Binder substitutions at a helix and strand site on Leucine-rich repeat-containing protein 20

A methionine near the N-terminus of the target, Leucine-rich repeat-containing protein 20 from Amniota, offers a flexible, nonpolar side chain at one end of the binding site. Beyond it lie a helix bearing valines, alanines and arginines, a strand with an accessible backbone edge, and a leucine-rich loop. The binder is a 79-residue minibinder. All structures and outcomes described here are computed, and none rests on a binding measurement.

Target sequence: MQRRMGEAVARVARRVNETVESQSDTLELNLEGNLLHCLPQELGSLLYLRTINLAHNKFQHFPEPLAAAPALESINLEGNEIAEVPTEALATMSSLRSLNLRANPVCPAVRLLVRPLVPFELLLSPEGNVPTA

Starting binder sequence: KTVNVKMENPPDGMLAVLLAKYLAAGDYPKEMLEVETLKEMLEILKEVDEEFYEFIKEYAEEYGVDPEKVKIEIEIEEN

Co-folded model of the target and the binder:
């Protein structure tokens, strides 16, 4: 599934970059509530992607393709099923300013453990009870 | 530019990602913003972008999707 999707998405990504660059603009994608559980690897080829809203989808792991997006500043993953903060991937994302993981099954105490590794805003919510898979 | 895409009953949420990327490229007729189903989207694509039409059609067929049952909501904010 992902391999065929990834190849198709790569062909379109070059068109998107050319169009957004020609308009001297940035790209924001809102894909909230789409039952997404993964992203195509070529998503990182969107050179002008600044903001992505993936709230209320079905991600069980941080979508690694986002780590390759060079201009990405804001990621909303609120209301997904992510249990781990991906410190290694996040450390490579030099443009990232905000990651919203509220309403995910991430223990609130984890924020203290990862703070030295993330120089950007990391939003976590206890919500009283941490959802389980 | 902000591209908002929501689909109901898609075969896989990745179809929403593909549509969002296509719309971000900016080369679509204004009627595309008013489609309510995948069938309506495909009817427009067949006339204006045969390459993307074939791509989406093949994707839908691989997953056994009825285009009339896939609902689509699109909003694009320029600037």
């Amino acid at each position: 599934m992902q391999r065929r999707m990834g190849e198709a998405v790569a062909r379109v990504a070059r068109r998107v970059n050319e169009t957004v660059e020609s308009q001297s603009d940035t790209l924001e994608l809102n894909l909230e509530g789409n039952l997404l559980h993964c992203l195509p690897q070529e998503l990182g080829s969107l050179l002008y992607l600044r903001t992505i809203n993936l709230a209320h989808n079905k991600f069980q792991h941080f979508p690694e393709p986002l780590a390759a997006a060079p201009a990405l500043e804001s990621i909303n993953l609120e209301g997904n099923e992510i249990a781990e903060v991906p410190t290694e991937a996040l450390a490579t994302m030099s443009s990232l300013r905000s990651l919203n993981l509220r309403a995910n099954p991430v223990c609130p105490a984890v924020r203290l453990l990862v703070r030295p590794l993330v120089p950007f805003e990391l939003l976590l919510s206890p919500e009283g009870n941490v959802p389980t898979a | 530019k902000t591209v908002n895409v929501k689909m109901e009953n898609p075969p896989d949420g990745m179809l929403a990602v593909l549509l969002a990327k296509y719309l971000a490229a900016g080369d679509y007729p204004k009627e595309m913003l008013e489609v309510e189903t995948l069938k309506e989207m495909l009817e427009i694509l067949k006339e204006v972008d045969e390459e993307f039409y074939e791509f989406i059609k093949e994707y839908a067929e691989e997953y056994g999707v009825d285009p009339e049952k896939v609902k689509i909501e699109i909003e694009i904010e320029e600037n």

In the starting model, the binder's first strand pairs with the target's backbone at Thr26, Glu28 and Asn30. The binder's first helix lies against target residues that include Met5, Val16, Leu36 and Pro40, while its fourth helix reaches the target's Arg4, Met5 and Ala8. Substitutions always refer to the binder, and each variant is built on and compared with the best design so far.

The variant V3S+K6F+Y63W is expected to reduce affinity sharply, and it yields no reliable bound model. In the starting binder, Val3 forms backbone hydrogen bonds with the target's Glu28 and Asn30, Lys6 rests against the target's Gly33, and Tyr63 has no consistent contact. Serine favors strand structure less than valine does and may loosen the pairing, although either new aromatic residue could also contribute.

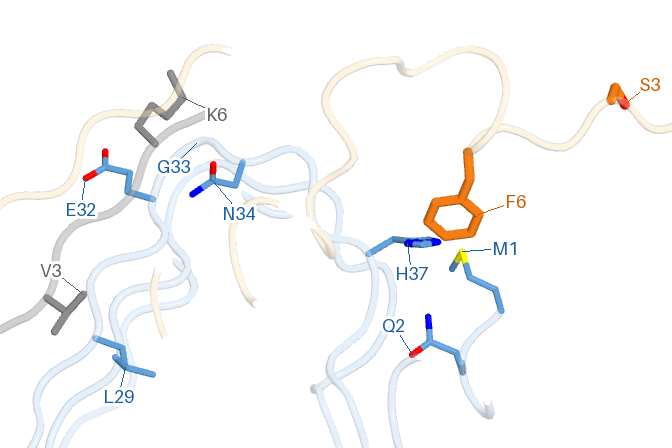
V3S and K6F overlaid on the earlier pose near target Leu29, Glu32, Gly33 and Asn34, with old side chains in gray, new ones in orange and target residues in blue. The close-ups each come from a single predicted structure, whose polar contacts are dashed; only those that persist from model to model count as bonds in the text.

T2N+K6Q underperforms badly in silico, with no dependable placement on the target. It replaces the binder's Thr2, which touches and hydrogen bonds to the target's Glu28, together with the lysine beside the target's Gly33. Asparagine is a poorer strand former than threonine, a possible cause that cannot be separated from the change at position 6.

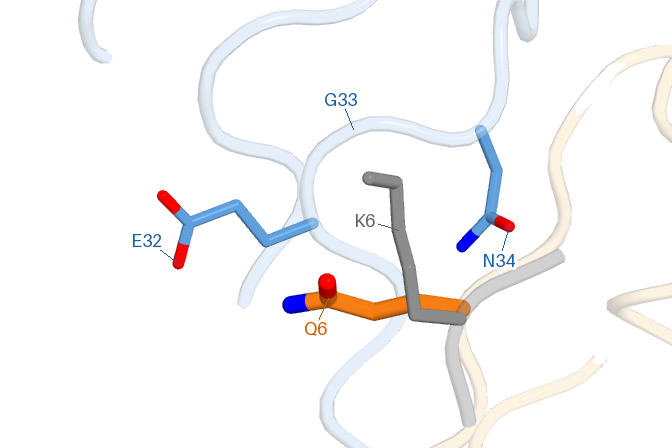
K6Q beside target Glu32, Gly33 and Asn34.

A24R+E62D is expected to enhance affinity and becomes the best design so far. In the binder's first helix, Ala24 contacts the target's Val16 and Leu27, whereas the longer Arg24 keeps Val16 and reaches Glu21 and Tyr48. In the fourth helix, Asp62 meets the target's Met1, where glutamate has no lasting partner. The binder also repositions, so that its Val3 pairs with the target's Thr26 and Glu28 instead of Glu28 and Asn30. The gain could stem from either substitution or from this rearrangement.

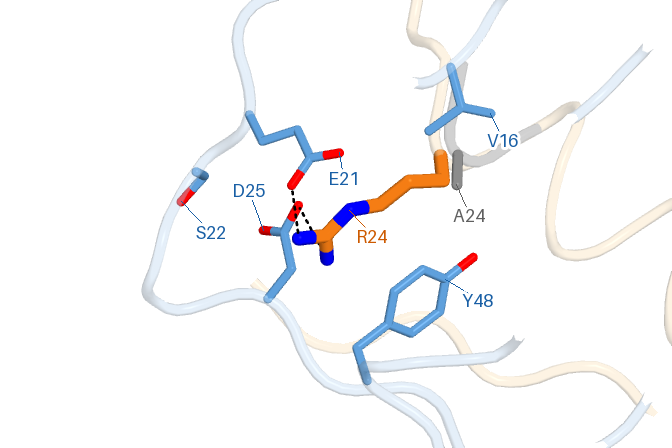
A24R near target Val16, Glu21 and Tyr48, with the old binder overlaid on the new pose.

With A20V+E58I, the design underperforms in silico and is set aside. The binder's Val20 touches the target's Leu27 and Leu46 as alanine does, but the backbone hydrogen bond to the target's Tyr48 disappears. Binder position 58 only grazes the target's Arg4 in either form. A branched side chain at position 20 may sit less comfortably in the helix while finding no new partner.

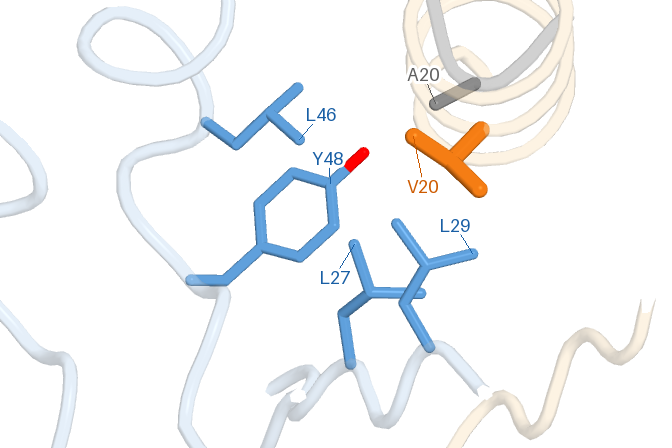
A20V among target Leu27, Leu29, Leu46 and Tyr48.

N4R+A16I is expected to reduce affinity greatly and leaves the bound arrangement uncertain. Before the change, the binder's Asn4 makes only marginal contact with the target's Glu28, while its Ala16 sits against the target's Leu31. Isoleucine may be too bulky where the helix approaches so closely, though the arginine is not tested alone.

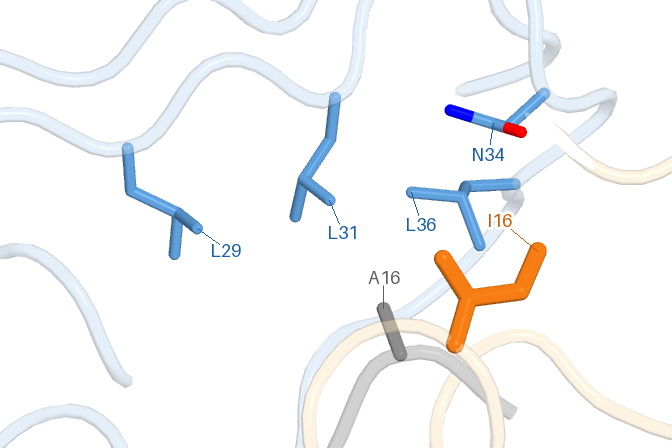
A16I near target Leu29, Leu31, Asn34 and Leu36.

The combination N4Y+Y22R+R24E falls far short of the best design so far in silico, without a credible docked structure. The binder's Asn4 and Tyr22 have only light contacts to lose, the latter with the target's Val12 and Arg15. Repulsion is a plausible explanation, since the substitutions put a positive charge near the target's Arg15 and a negative one near its Glu21.

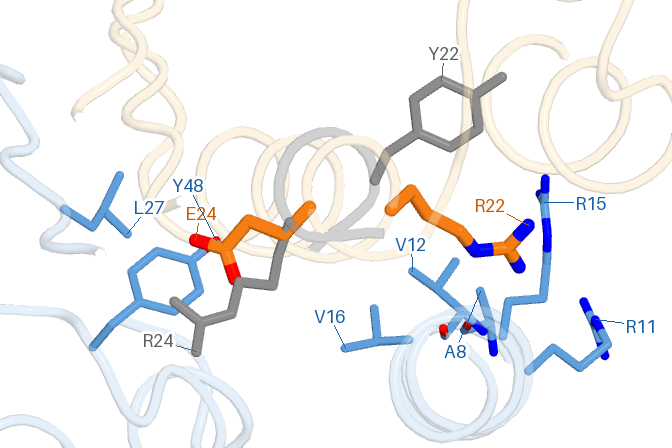
R24E and Y22R overlaid on the earlier pose near target Val12, Arg15, Val16 and Tyr48.

For K21A+D49E, a large reduction in affinity is expected. The binder's Lys21 lies against the target's Val9 and Leu46 and hydrogen bonds to its Ser45, but alanine merely brushes the target's Val16 and Leu29. The binder shifts and its strand pairing changes, while its Glu49 preserves the salt bridge that aspartate makes with the target's Arg15. The likelier cause is therefore the space left unfilled at position 21.

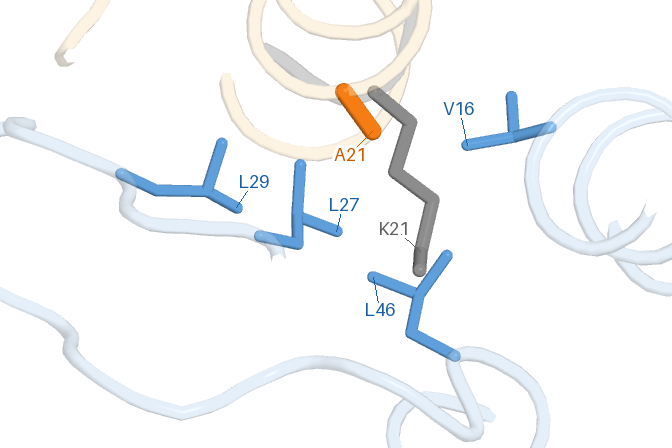
K21A near target Val16, Leu27, Leu29 and Leu46, with the old binder overlaid on the new pose.

E58R+Y59V underperforms by a wide margin in silico, and its binding mode is unresolved. Both substitutions fall in the binder's fourth helix, where Glu58 lightly touches the target's Arg4 and Tyr59 covers the target's Met5. Arginine would bring like charges together and valine is a weak helix former, so either could be responsible.

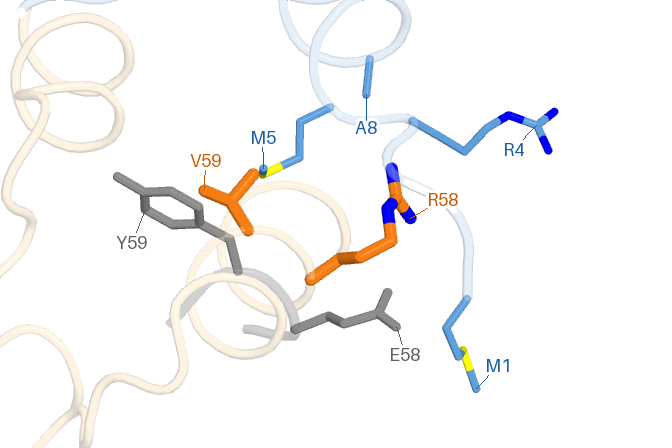
E58R and Y59V facing target Met1, Arg4, Met5 and Ala8.

K1H+D62V is expected to reduce affinity severely, with no trustworthy complex emerging. The binder's Lys1 lies against the target's Asp25 and pairs with the backbone of Thr26, while the binder's Asp62 touches the target's Met1. Losing a positive charge beside Asp25 could matter in this pose, but these peripheral contacts do not readily account for so large an effect.

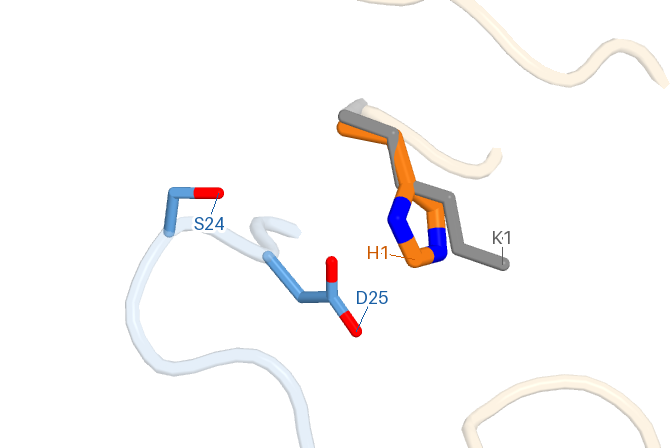
K1H overlaid on the earlier pose beside target Ser24 and Asp25.

The variant V3W+Y59F underperforms heavily in silico and cannot be placed with confidence. The binder's Val3 pairs with the target strand and rests its side chain on the target's Leu27, where a large indole ring may not fit. Phenylalanine is the milder change, retaining the kind of ring that the binder's Tyr59 lays on the target's Met5, but the lost hydroxyl could still play a part.

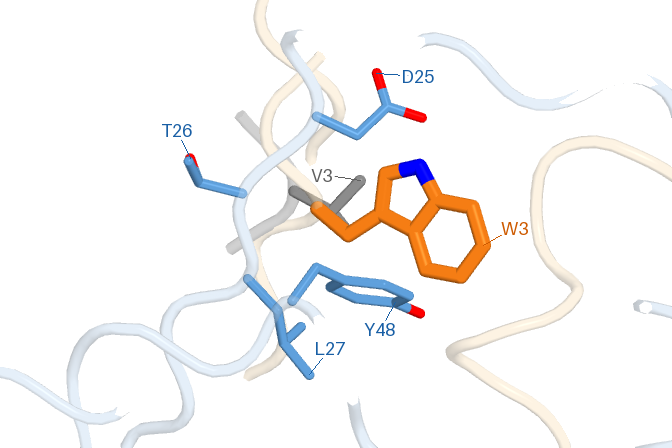
V3W overlaid on the earlier pose near target Asp25, Thr26, Leu27 and Tyr48.

A steep reduction in affinity is expected from K6I+M14L+Y59I, for which the modelled docking is unreliable. The binder's Met14 normally spans the target's Met5, Val9, Pro40 and Glu42, and branched leucine may follow that surface less well. The simultaneous changes to the binder's Lys6, beside target Asn30, and Tyr59, beside target Met5, prevent a firm attribution.

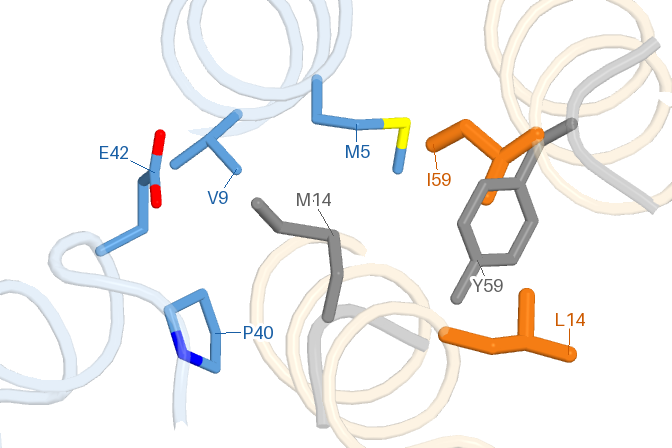
M14L and Y59I overlaid on the earlier pose near target Met5, Val9, Pro40 and Glu42.

P10D+K21M outperforms the best design so far in silico and replaces it. The binder's Met21 gives up the lysine's hydrogen bonds to the target's Ser45, keeps contact with Val9 and Leu46, and adds Val12 and Ala13. A long, uncharged side chain appears well suited to this hydrophobic patch. In the binder's loop, Asp10 loses the contact that proline makes with the target's Asn34. The pose also moves, restoring the pairing of binder Val3 with target Asn30. Methionine is the more evident source of the gain, though it is not isolated.

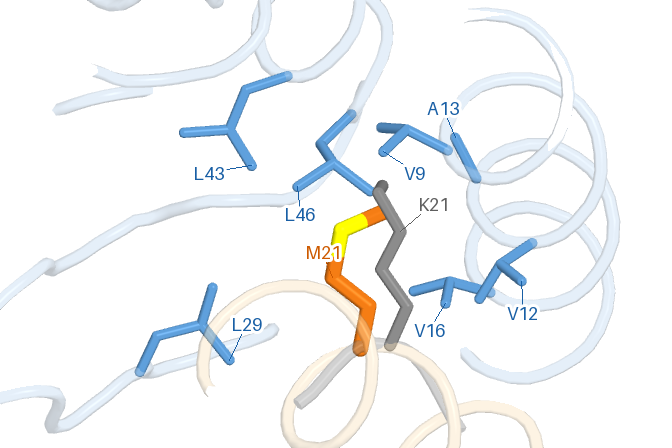
K21M among target Val9, Val12, Ala13 and Leu46, with the old binder overlaid on the new pose.

K1Y+T2V is expected to reduce affinity and is not retained. The binder's Lys1 forms backbone hydrogen bonds with the target's Glu28, whereas tyrosine only skims Asp25 and Glu28. Valine at position 2 keeps the threonine's contact with Glu28, but farther away the binder's Val17 loses the target's Pro40. Weaker anchoring at the start of the strand may explain the decline.

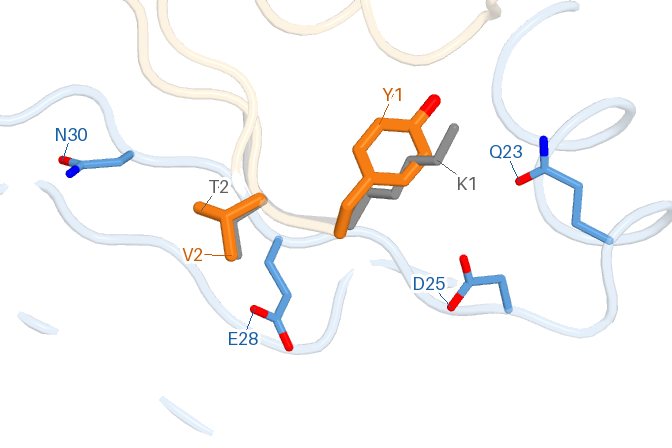
K1Y and T2V near target Gln23, Asp25, Glu28 and Asn30.

R24A+D27A+Y63L outperforms its parent in silico and is carried forward. By this stage the binder's Arg24 touches the target's Val20 and Leu27, hydrogen bonds to Gln23 and the Thr26 backbone, and forms a salt bridge with Asp25. Returning to alanine trades these for compact contact with Val16 and Leu27. The binder's Ala27 meets the target's Arg15, where aspartate has no stable partner, and its Leu63 gives up the tyrosine's contact with the target's Met1. Elsewhere, binder Thr2 regains its hydrogen bond to target Glu28, and binder Val3 and Tyr22 settle against target Leu29 and Val12, respectively. Smaller side chains may let the binder seat better, although its Leu18 loses some contact and no substitution can be credited alone.

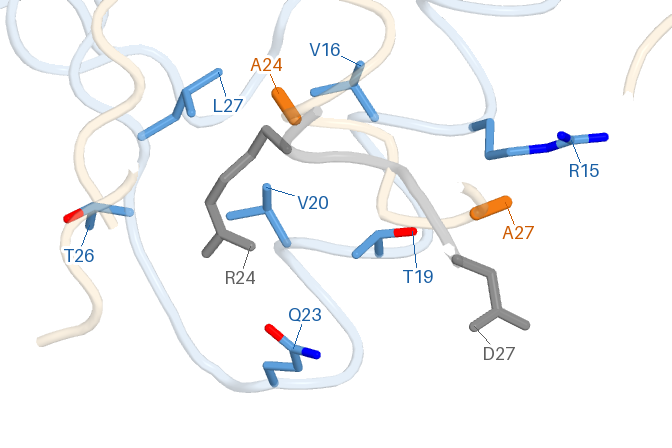
R24A and D27A near target Arg15, Val16, Gln23, Thr26 and Leu27.

K1E+D10E+F52Y leaves predicted affinity essentially unchanged, so the best design so far stands. The binder's Glu1 keeps the backbone pairing with the target's Thr26 and Glu28 and adds a backbone hydrogen bond to Asp25. This suggests that the main chain matters more here than the charge. Binder position 10 remains on the fringe of the target's Asn34 and Leu35, and binder Tyr52 extends the phenylalanine's contact with target Val12 to Ala8 and Val9 without net benefit.

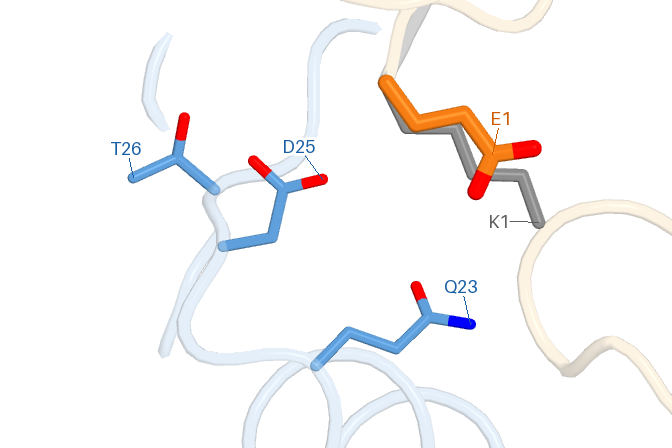
K1E beside target Gln23, Asp25 and Thr26.

With V3E+M21R, the design underperforms markedly in silico. The binder's Glu3 maintains the strand pairing but places a carboxylate against the target's Leu29. Its Arg21 leaves the methionine's partners, target Val9 and Ala13, to hydrogen bond with Ser45 and touch Leu46. Binder Met14 and Ala24 also lose target Leu39 and Val16, respectively. Both substitutions bring charge to nonpolar surfaces, which probably costs more than the new hydrogen bond returns.

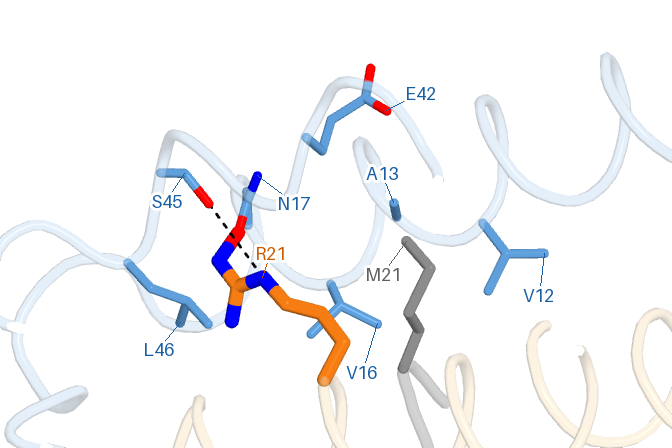
M21R near target Val12, Ala13, Ser45 and Leu46.

G13M+M14Y is expected to reduce affinity substantially. The binder's Gly13 forms a backbone hydrogen bond with the target's Asn34, while methionine loses it and scarcely reaches Leu36. The binder's Tyr14 keeps the target's Cys38, Leu39 and Pro40 but no longer contacts Met5. Binder Glu58 gains a salt bridge to target Arg4, while binder Asp49 loses one to target Arg11. The loop may need a backbone shape that glycine adopts easily, and a rigid ring may fit the neighboring position poorly.

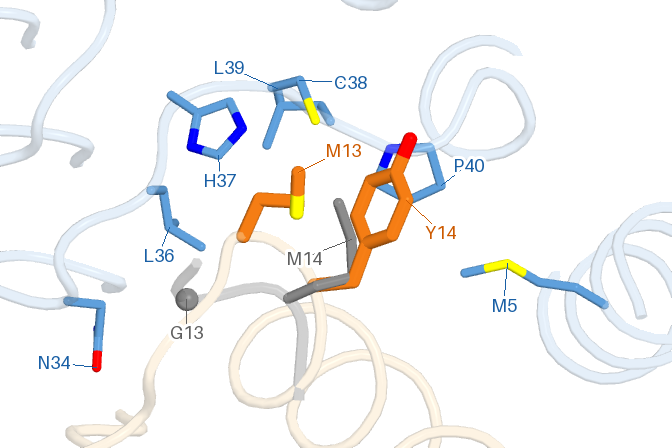
M14Y and G13M near target Met5, Asn34, Leu36, Cys38, Leu39 and Pro40.

Y59H+N79H performs on a par with the best design so far in silico and is not adopted. The binder's His59 has only slight contact with the target's Met5, and its His79 exchanges a hydrogen bond to target Asp25 for a glancing contact with Glu28. The salt bridge from binder Asp49 to target Arg15 also disappears. These interactions thus seem dispensable here, which cautions against blaming the earlier position 59 variants simply on lost contact with Met5.

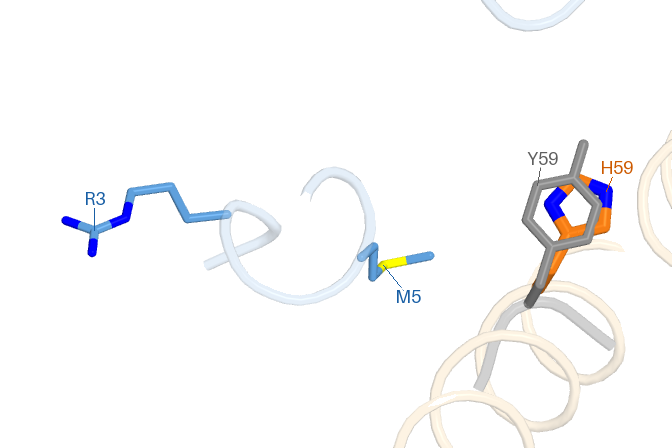
Y59H beside target Arg3 and Met5.

The best design overall is the one produced by R24A+D27A+Y63L. It differs from the start by P10D+K21M+D27A+E62D+Y63L, with position 24 back at alanine. It far outperforms the starting binder in silico, and its interface is predicted with confidence.

Final binder sequence: KTVNVKMENDPDGMLAVLLAMYLAAGAYPKEMLEVETLKEMLEILKEVDEEFYEFIKEYAEDLGVDPEKVKIEIEIEEN

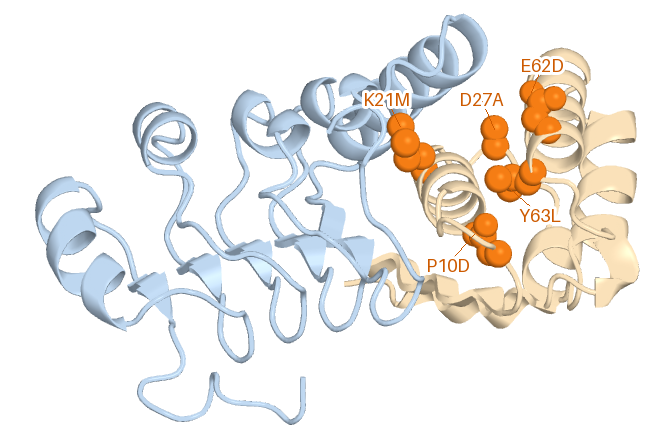
The final complex, with the target in pale blue, the binder in pale orange and side chains that differ from the start as orange spheres.

The predictions favor a binder whose first strand pairs with the target's Thr26, Glu28 and Asn30, with threonine at position 2 and a compact, nonpolar valine at position 3. Binder Gly13 adds a backbone link to the target's Asn34. Along the first helix, they favor flexible hydrophobic side chains: Met14 between the target's Met5 and Pro40, and Met21 against its Val9 and Ala13. Binder Val17, Leu18, Tyr22, Phe52 and Phe55 complete the nonpolar surface, while alanines at 16, 20, 24 and 27 appear to permit a close approach in the final pose. Acidic residues at binder positions 49 and 51 complement the target's Arg11 and Arg15, though not every salt bridge seems necessary.

The predictions disfavor variants with bulky, polar or charged residues at position 3, a very short or charged residue at 21, larger branched residues at 16 or 20, or replacements for Gly13 and Met14. Because every variant combines substitutions, these preferences remain inferences. Overall, the models favor intact strand pairing and well-fitted hydrophobic contact over additional polar contacts at the rim.